Student: What surface of the target does this nanobody cover?

Tutor: The target is an HPt domain-containing protein from Eubacteriales, and the nanobody sits across several helices and an adjoining loop. Every structure and binding outcome we discuss is a computed prediction, with no measurement behind it.

Student: Here is the target: MDDFERIFEAYGADYQVTLGRFMGNRKMYMKFLGMLFQDENLSKLGDALEQGDMTSAFEAAHTLKGVTGNMGLTPLYDAVCTIVEPLRTGEDREDYTKMYEDVCRQFKRAEKLRADLAEISE

And the starting nanobody: QLQLVESGGGLVQAGGSMRLSCAASGFPEIFSMGWHRQAPGKQRELVAKIIGTDTDYDDSVKGRFTISRDNTKNTVYLQMNSLKVEDTAVYYCAATVYEGGLVHLYWGQGTQVTVSS

Co-folded model of the target and the binder:
Amino acid sequence: MDDFERIFEAYGADYQVTLGRFMGNRKMYMKFLGMLFQDENLSKLGDALEQGDMTSAFEAAHTLKGVTGNMGLTPLYDAVCTIVEPLRTGEDREDYTKMYEDVCRQFKRAEKLRADLAEISE
Amino acid sequence: QLQLVESGGGLVQAGGSMRLSCAASGFPEIFSMGWHRQAPGKQRELVAKIIGTDTDYDDSVKGRFTISRDNTKNTVYLQMNSLKVEDTAVYYCAATVYEGGLVHLYWGQGTQVTVSS
Repeated sequence: MDDFERIFEAYGADYQVTLGRFMGNRKMYMKFLGMLFQDENLSKLGDALEQGDMTSAFEAAHTLKGVTGNMGLTPLYDAVCTIVEPLRTGEDREDYTKMYEDVCRQFKRAEKLRADLAEISE
Repeated sequence: QLQLVESGGGLVQAGGSMRLSCAASGFPEIFSMGWHRQAPGKQRELVAKIIGTDTDYDDSVKGRFTISRDNTKNTVYLQMNSLKVEDTAVYYCAATVYEGGLVHLYWGQGTQVTVSS
């Protein structure tokens, strides 16, 4: 197990399942991982929740679920799944802000993963 | 309709050669293509892959197999030389594609290669 796989697994993700989707191409994986952090859906989710727009919030959260799952970012994916479920039905809840903060926290953890992986790929 | 269609398999004597082809259709952007094989009773394993002009091979086939790609036809080839009985397997074409904001791995239906002694 080299440093890339070790760091990826220490984050809480499954290297073999995830990188198998990319035929083991780490360069391609890093390209798409970088695109995730340029994606506007996290900010769109936050804006929609602030405005009480549950339809837009669900659409943004559902997109994040797909992308984070596809990239194998399990801790972040799980946090996104937690907020997606009540948004799917438009449930009136008082803890959407806390759920969003959890998603943001996990997003920062995934950004650190990207930075760590980028450093060893130089 | 996203499709990978393999061709070129069949029966060949040990020491012989065979060329596999895989035509990809319906894909506007393919990032990588490759060949995997699955021998009877074994796990499917990567044989060769190509990304742009970069190629990579399993150690068991280095020097004997060559992967190449014709971007004008969206087709990948596997030239197999000095074939051995242990190369007998179903060979699957695979492609990694970006579509709908996600990365997907697609498989062909497979083509049988049988190497007789």

How do they meet?

Tutor: We number each chain sequentially, without an antibody scheme. The target's helices present Arg21, Phe22, Met28, Phe32, Val67 and Asn70, and its loop presents Met23 and Asn25. The binder's CDR1 touches a helix, CDR2 meets the loop, and CDR3 reaches both kinds of surface. Each step is compared with the reference, the best design so far.

Student: What does L105K do?

Tutor: Predicted affinity is about the same, and the reference stays. Leu105, in CDR3, rests against target Arg21 and Met23. Lysine finds no lasting contact, and the binder adopts a different pose, so this says little about whether lysine suits the original site.

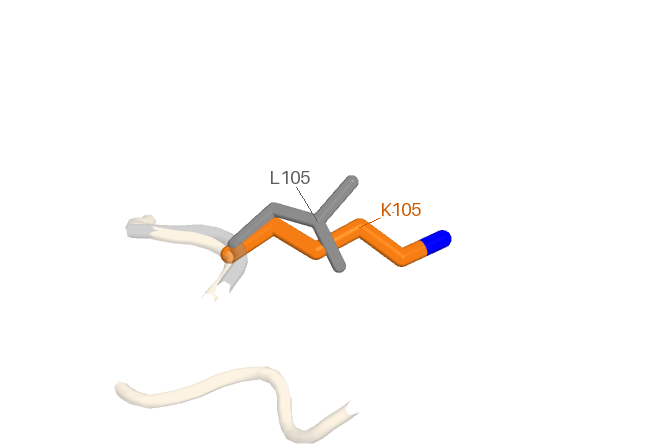
L105K is shown with the old binder laid onto the new pose, old side chain gray and new orange, with no target residue (blue in other close-ups) near enough to draw. Here and below, any dashes link polar atoms that lie close in one sampled model; the description keeps to bonds found in a majority of the models.

Student: And V103I?

Tutor: Predicted affinity is much lower. Val103, in CDR3, sits against target Phe22 and Phe32, and its backbone hydrogen-bonds to target Asn70. With isoleucine, no reliable pose emerges. Both side chains are hydrophobic and beta-branched, so the site may lack room for an extra carbon.

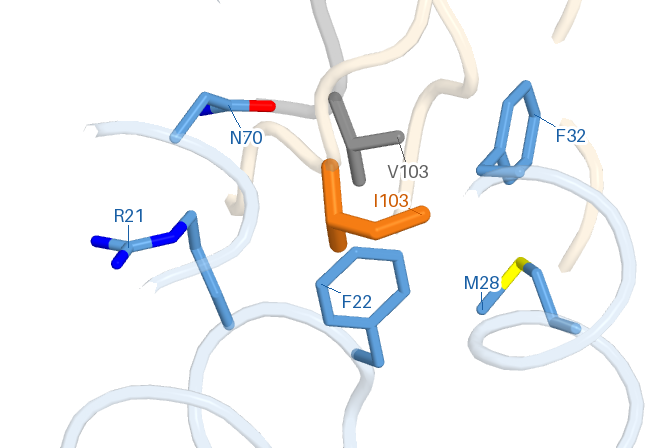
V103I is laid onto the earlier pose beside target Phe22, Phe32 and Asn70.

Student: What about L105M?

Tutor: The variant is predicted to bind far more weakly. Leucine's contacts with target Arg21 and Met23 give way to an uncertain placement of the binder. Methionine is also hydrophobic, though more flexible, and the contacts do not explain why it fares so much worse than lysine.

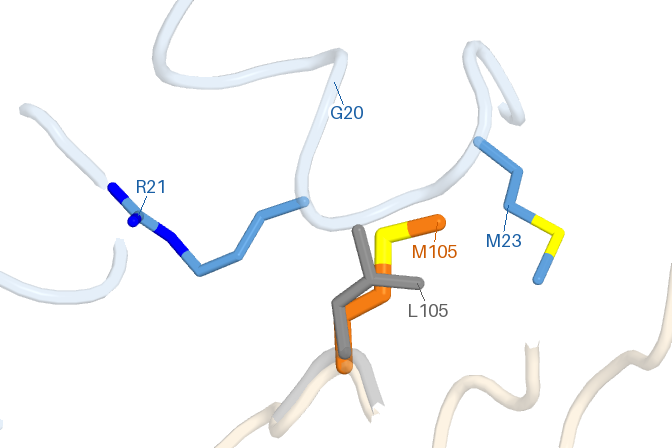
L105M is laid onto the earlier pose near target Gly20, Arg21 and Met23.

Student: How does F31L fare?

Tutor: It is expected to enhance affinity greatly, and this variant becomes the reference. In CDR1, leucine touches target Met28 and Phe32 just as phenylalanine does, while binder Thr96 loses its contact with target Met28. The partners alone do not explain the gain, but a smaller aliphatic side chain may fit them more comfortably than a rigid ring.

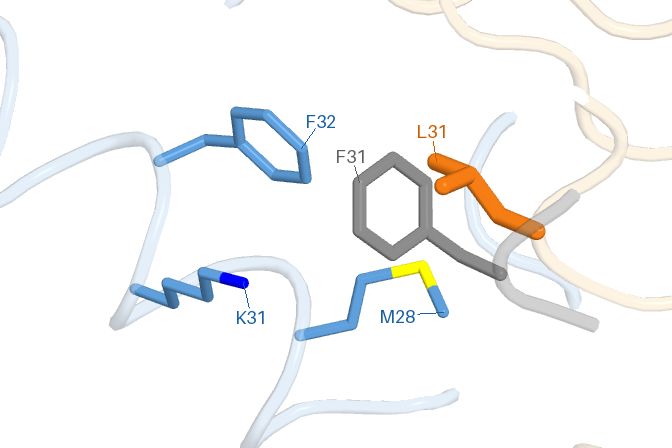
F31L is shown with target Met28, Lys31 and Phe32.

Student: With Leu31 carried forward, what does S32D do?

Tutor: The predicted effect is strongly negative. The binder's Ser32, in CDR1, only grazes target Met23, and the aspartate variant has no dependable pose. Burying a charge beside a nonpolar side chain would mean shedding water with little in return, which is a plausible cause.

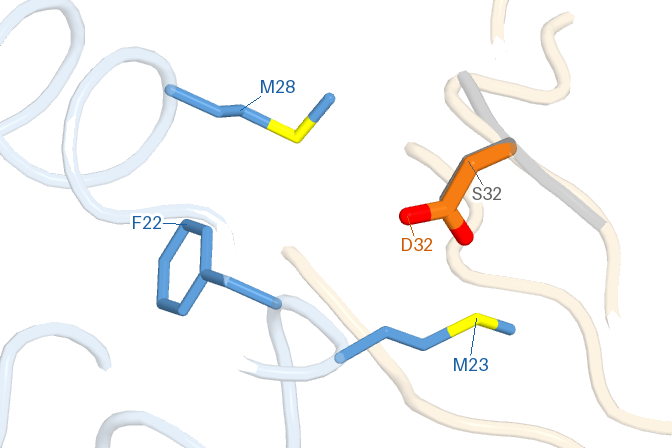
S32D is laid onto the earlier pose beside target Phe22, Met23 and Met28.

Student: And G34S?

Tutor: This substitution is expected to reduce affinity sharply. Gly34, in CDR1, makes marginal contact with target Met23, and with serine the binder cannot be placed with confidence. Glycine has no side chain, so even a small addition may crowd this spot.

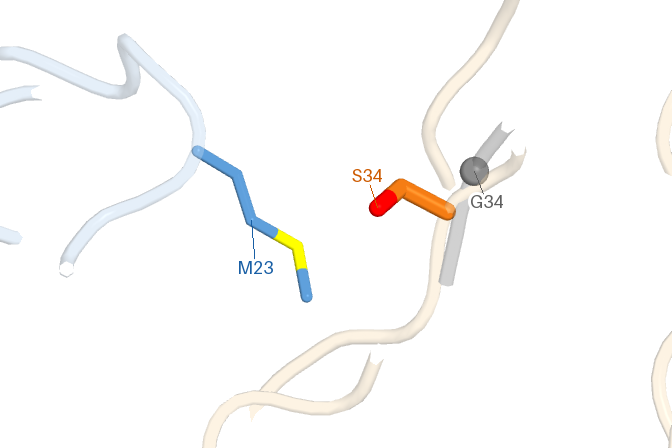
G34S is shown with target Met23.

Student: What happens with K49N?

Tutor: Predicted affinity is far lower. Lys49, in CDR2, lies against target Met23 and hydrogen-bonds to its backbone, whereas asparagine leaves the pose unresolved. Asparagine can donate hydrogen bonds too, but it probably lacks the reach and the nonpolar stalk of lysine.

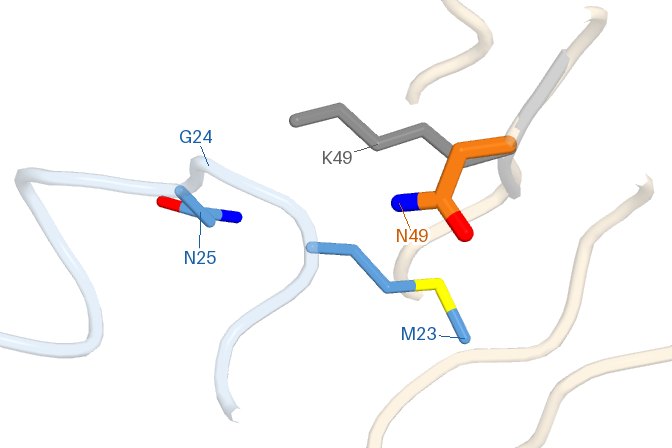
K49N is laid onto the earlier pose near target Met23, Gly24 and Asn25.

Student: What about S32I?

Tutor: The variant is predicted to bind more tightly and becomes the reference. Where serine only brushes target Met23, isoleucine nestles against target Phe22, Met23 and Met28. It appears to fill a hydrophobic hollow that serine leaves mostly empty.

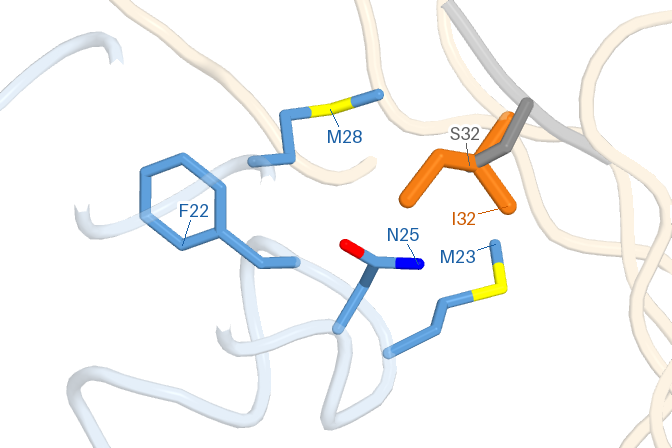
S32I is shown with target Phe22, Met23, Asn25 and Met28.

Student: The reference now has Leu31 and Ile32. How does V103N fare?

Tutor: The predicted effect is large and negative. Valine's contacts with target Phe22, Phe32 and Asn70 give way to an unreliable pose. Asparagine is close in size and keeps the backbone groups, so the likely problem is a polar amide facing aromatic rings.

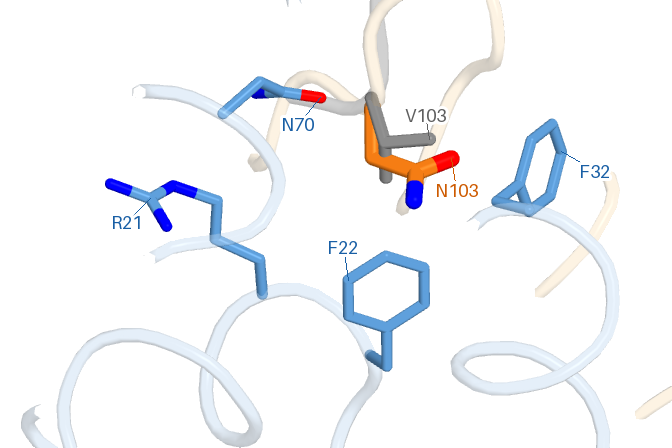
V103N is laid onto the earlier pose beside target Phe22, Phe32 and Asn70.

Student: And I32E?

Tutor: Predicted affinity is much lower. Isoleucine contacts target Phe22, Met23 and Met28, while glutamate yields no convincing complex. Together with the aspartate step, this suggests that the patch tolerates negative charge poorly at either side-chain length.

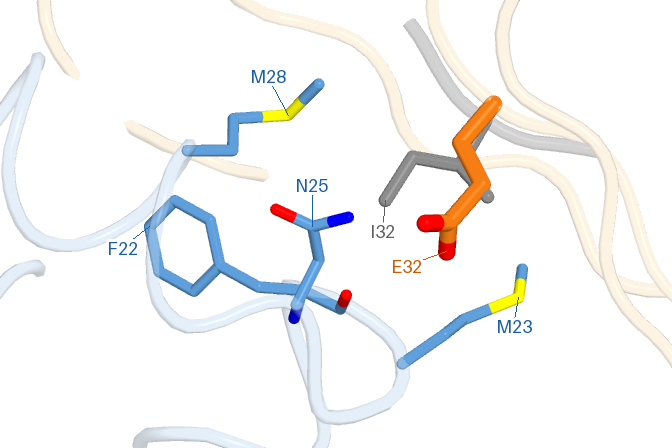
I32E is laid onto the earlier pose near target Phe22, Met23 and Met28.

Student: What does I32Y do?

Tutor: It is expected to reduce affinity greatly. Tyrosine keeps isoleucine's partners, adds target Asn25, and hydrogen-bonds to the backbone of target Phe22 and Met23. However, binder Leu46 loses target Met23, and binder Ile51 loses target Asn25 and Met28. The bulky ring may gain its own contacts by holding other binder residues away from theirs.

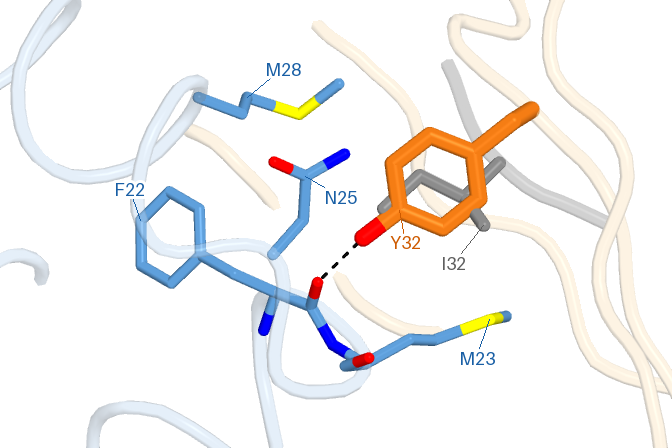
I32Y is shown with target Phe22, Met23, Asn25 and Met28.

Student: What happens with G34A?

Tutor: Predicted affinity is lower. Alanine makes fuller contact with target Met23 than glycine does, but binder Leu46 and Lys49 both lose their packing against that methionine. The added methyl group seems to take up space that lets it settle among them.

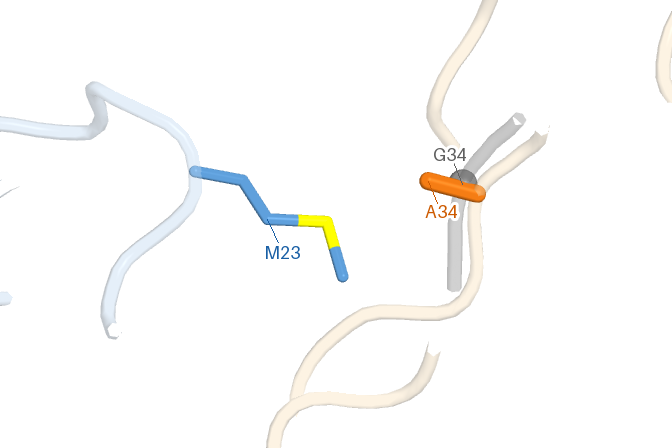
G34A is shown with target Met23.

Student: And G34K?

Tutor: This variant is predicted to bind much more weakly. Glycine's light touch on target Met23 is replaced by a long, charged side chain, and no trustworthy pose results. Serine, alanine and lysine differ in chemistry but all add volume, which points to crowding.

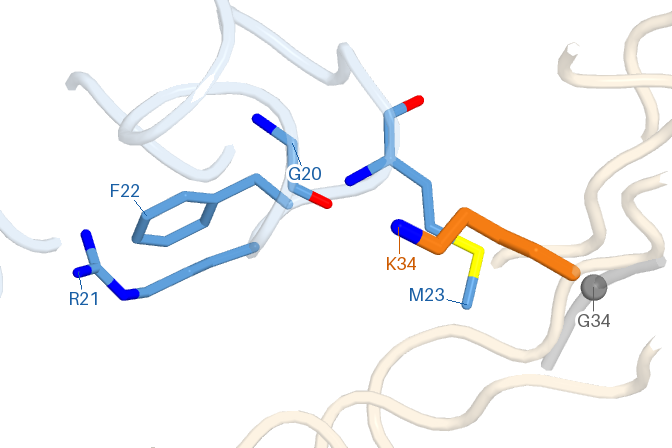
G34K is laid onto the earlier pose near target Arg21, Phe22 and Met23.

Student: How does L105D fare?

Tutor: Its predicted effect is strongly negative. In this reference, Leu105 leans on target Arg21, and with aspartate the pose is uncertain. One might expect a salt bridge, but arginine also has a nonpolar stem, which leucine may cover better than a short carboxylate can.

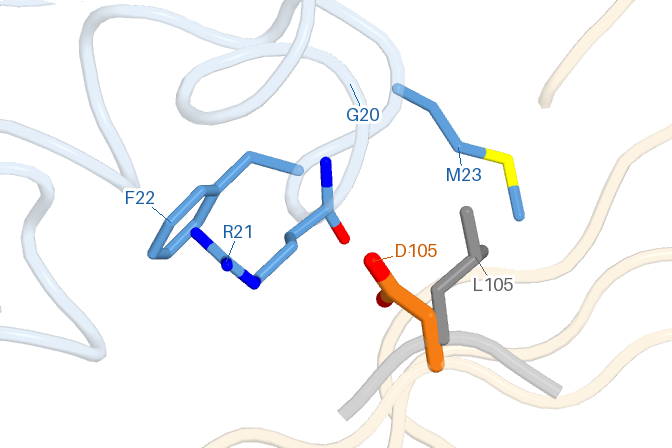
L105D is laid onto the earlier pose beside target Gly20, Arg21 and Met23.

Student: What about T53D?

Tutor: Predicted affinity is essentially unchanged, so the reference keeps threonine. Neither residue at this CDR2 position makes sustained contact with the target. The new charge probably stays in water, where it costs little.

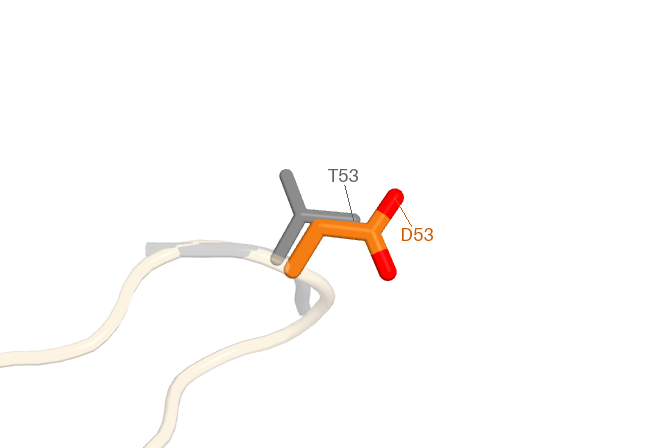
T53D is shown with no target residue close enough to draw.

Student: And V103Q?

Tutor: It is expected to reduce affinity substantially. Valine fits against target Phe22 and Phe32 with a backbone hydrogen bond to target Asn70, whereas glutamine gives no credible pose. It is both longer and more polar, so it may combine the difficulties of isoleucine and asparagine.

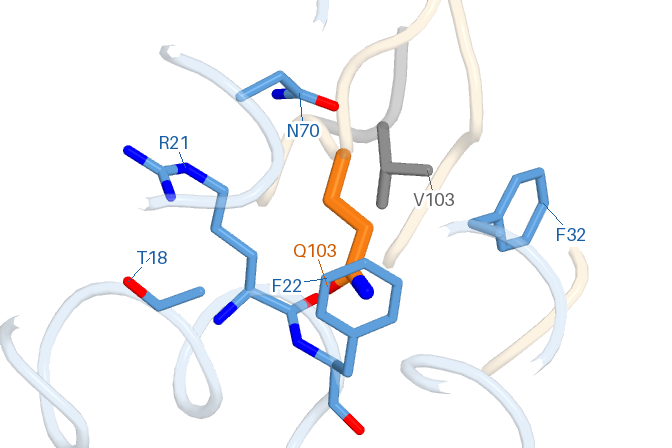
V103Q is laid onto the earlier pose near target Phe22, Phe32 and Asn70.

Student: Which design is best overall?

Tutor: The F31L/S32I variant, which has a confidently modelled interface and is predicted to bind far more tightly than the start. Its sequence is: QLQLVESGGGLVQAGGSMRLSCAASGFPEILIMGWHRQAPGKQRELVAKIIGTDTDYDDSVKGRFTISRDNTKNTVYLQMNSLKVEDTAVYYCAATVYEGGLVHLYWGQGTQVTVSS

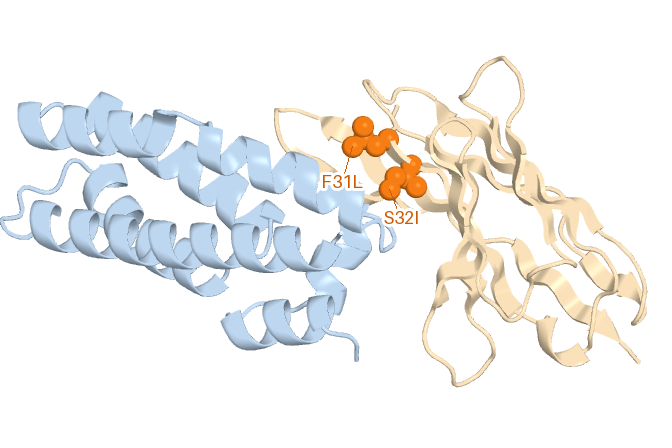
The whole final complex is shown with the target pale blue, the binder pale orange and the F31L/S32I side chains as orange spheres.

Student: So what does this target want from a binder?

Tutor: The predictions favor closely fitted aliphatic side chains on its hydrophobic patch: Leu31 against target Met28 and Phe32, Ile32 against target Phe22, Met23 and Met28, and Val103 against both phenylalanines. They also favor Gly34, apparently to leave room for target Met23, and the long Lys49, which reaches that residue's backbone. Leucine suits position 105 beside target Arg21, and lysine matches it only with a different pose.

Other modelled contacts are untested by substitution. The binder's framework His36 and Leu46 touch target Met23, Ile51 meets target Asn25 and Met28, Thr96 hydrogen-bonds to the backbone of target Arg21, Tyr98 meets target Phe32, and Leu102 covers target Val67 and Asn70.

On the binder, the predictions argue against acidic residues or tyrosine at 32, added bulk at 34, asparagine at 49, larger or polar residues at 103, and methionine or aspartate at 105. They favor an added contact when it leaves the neighboring ones intact.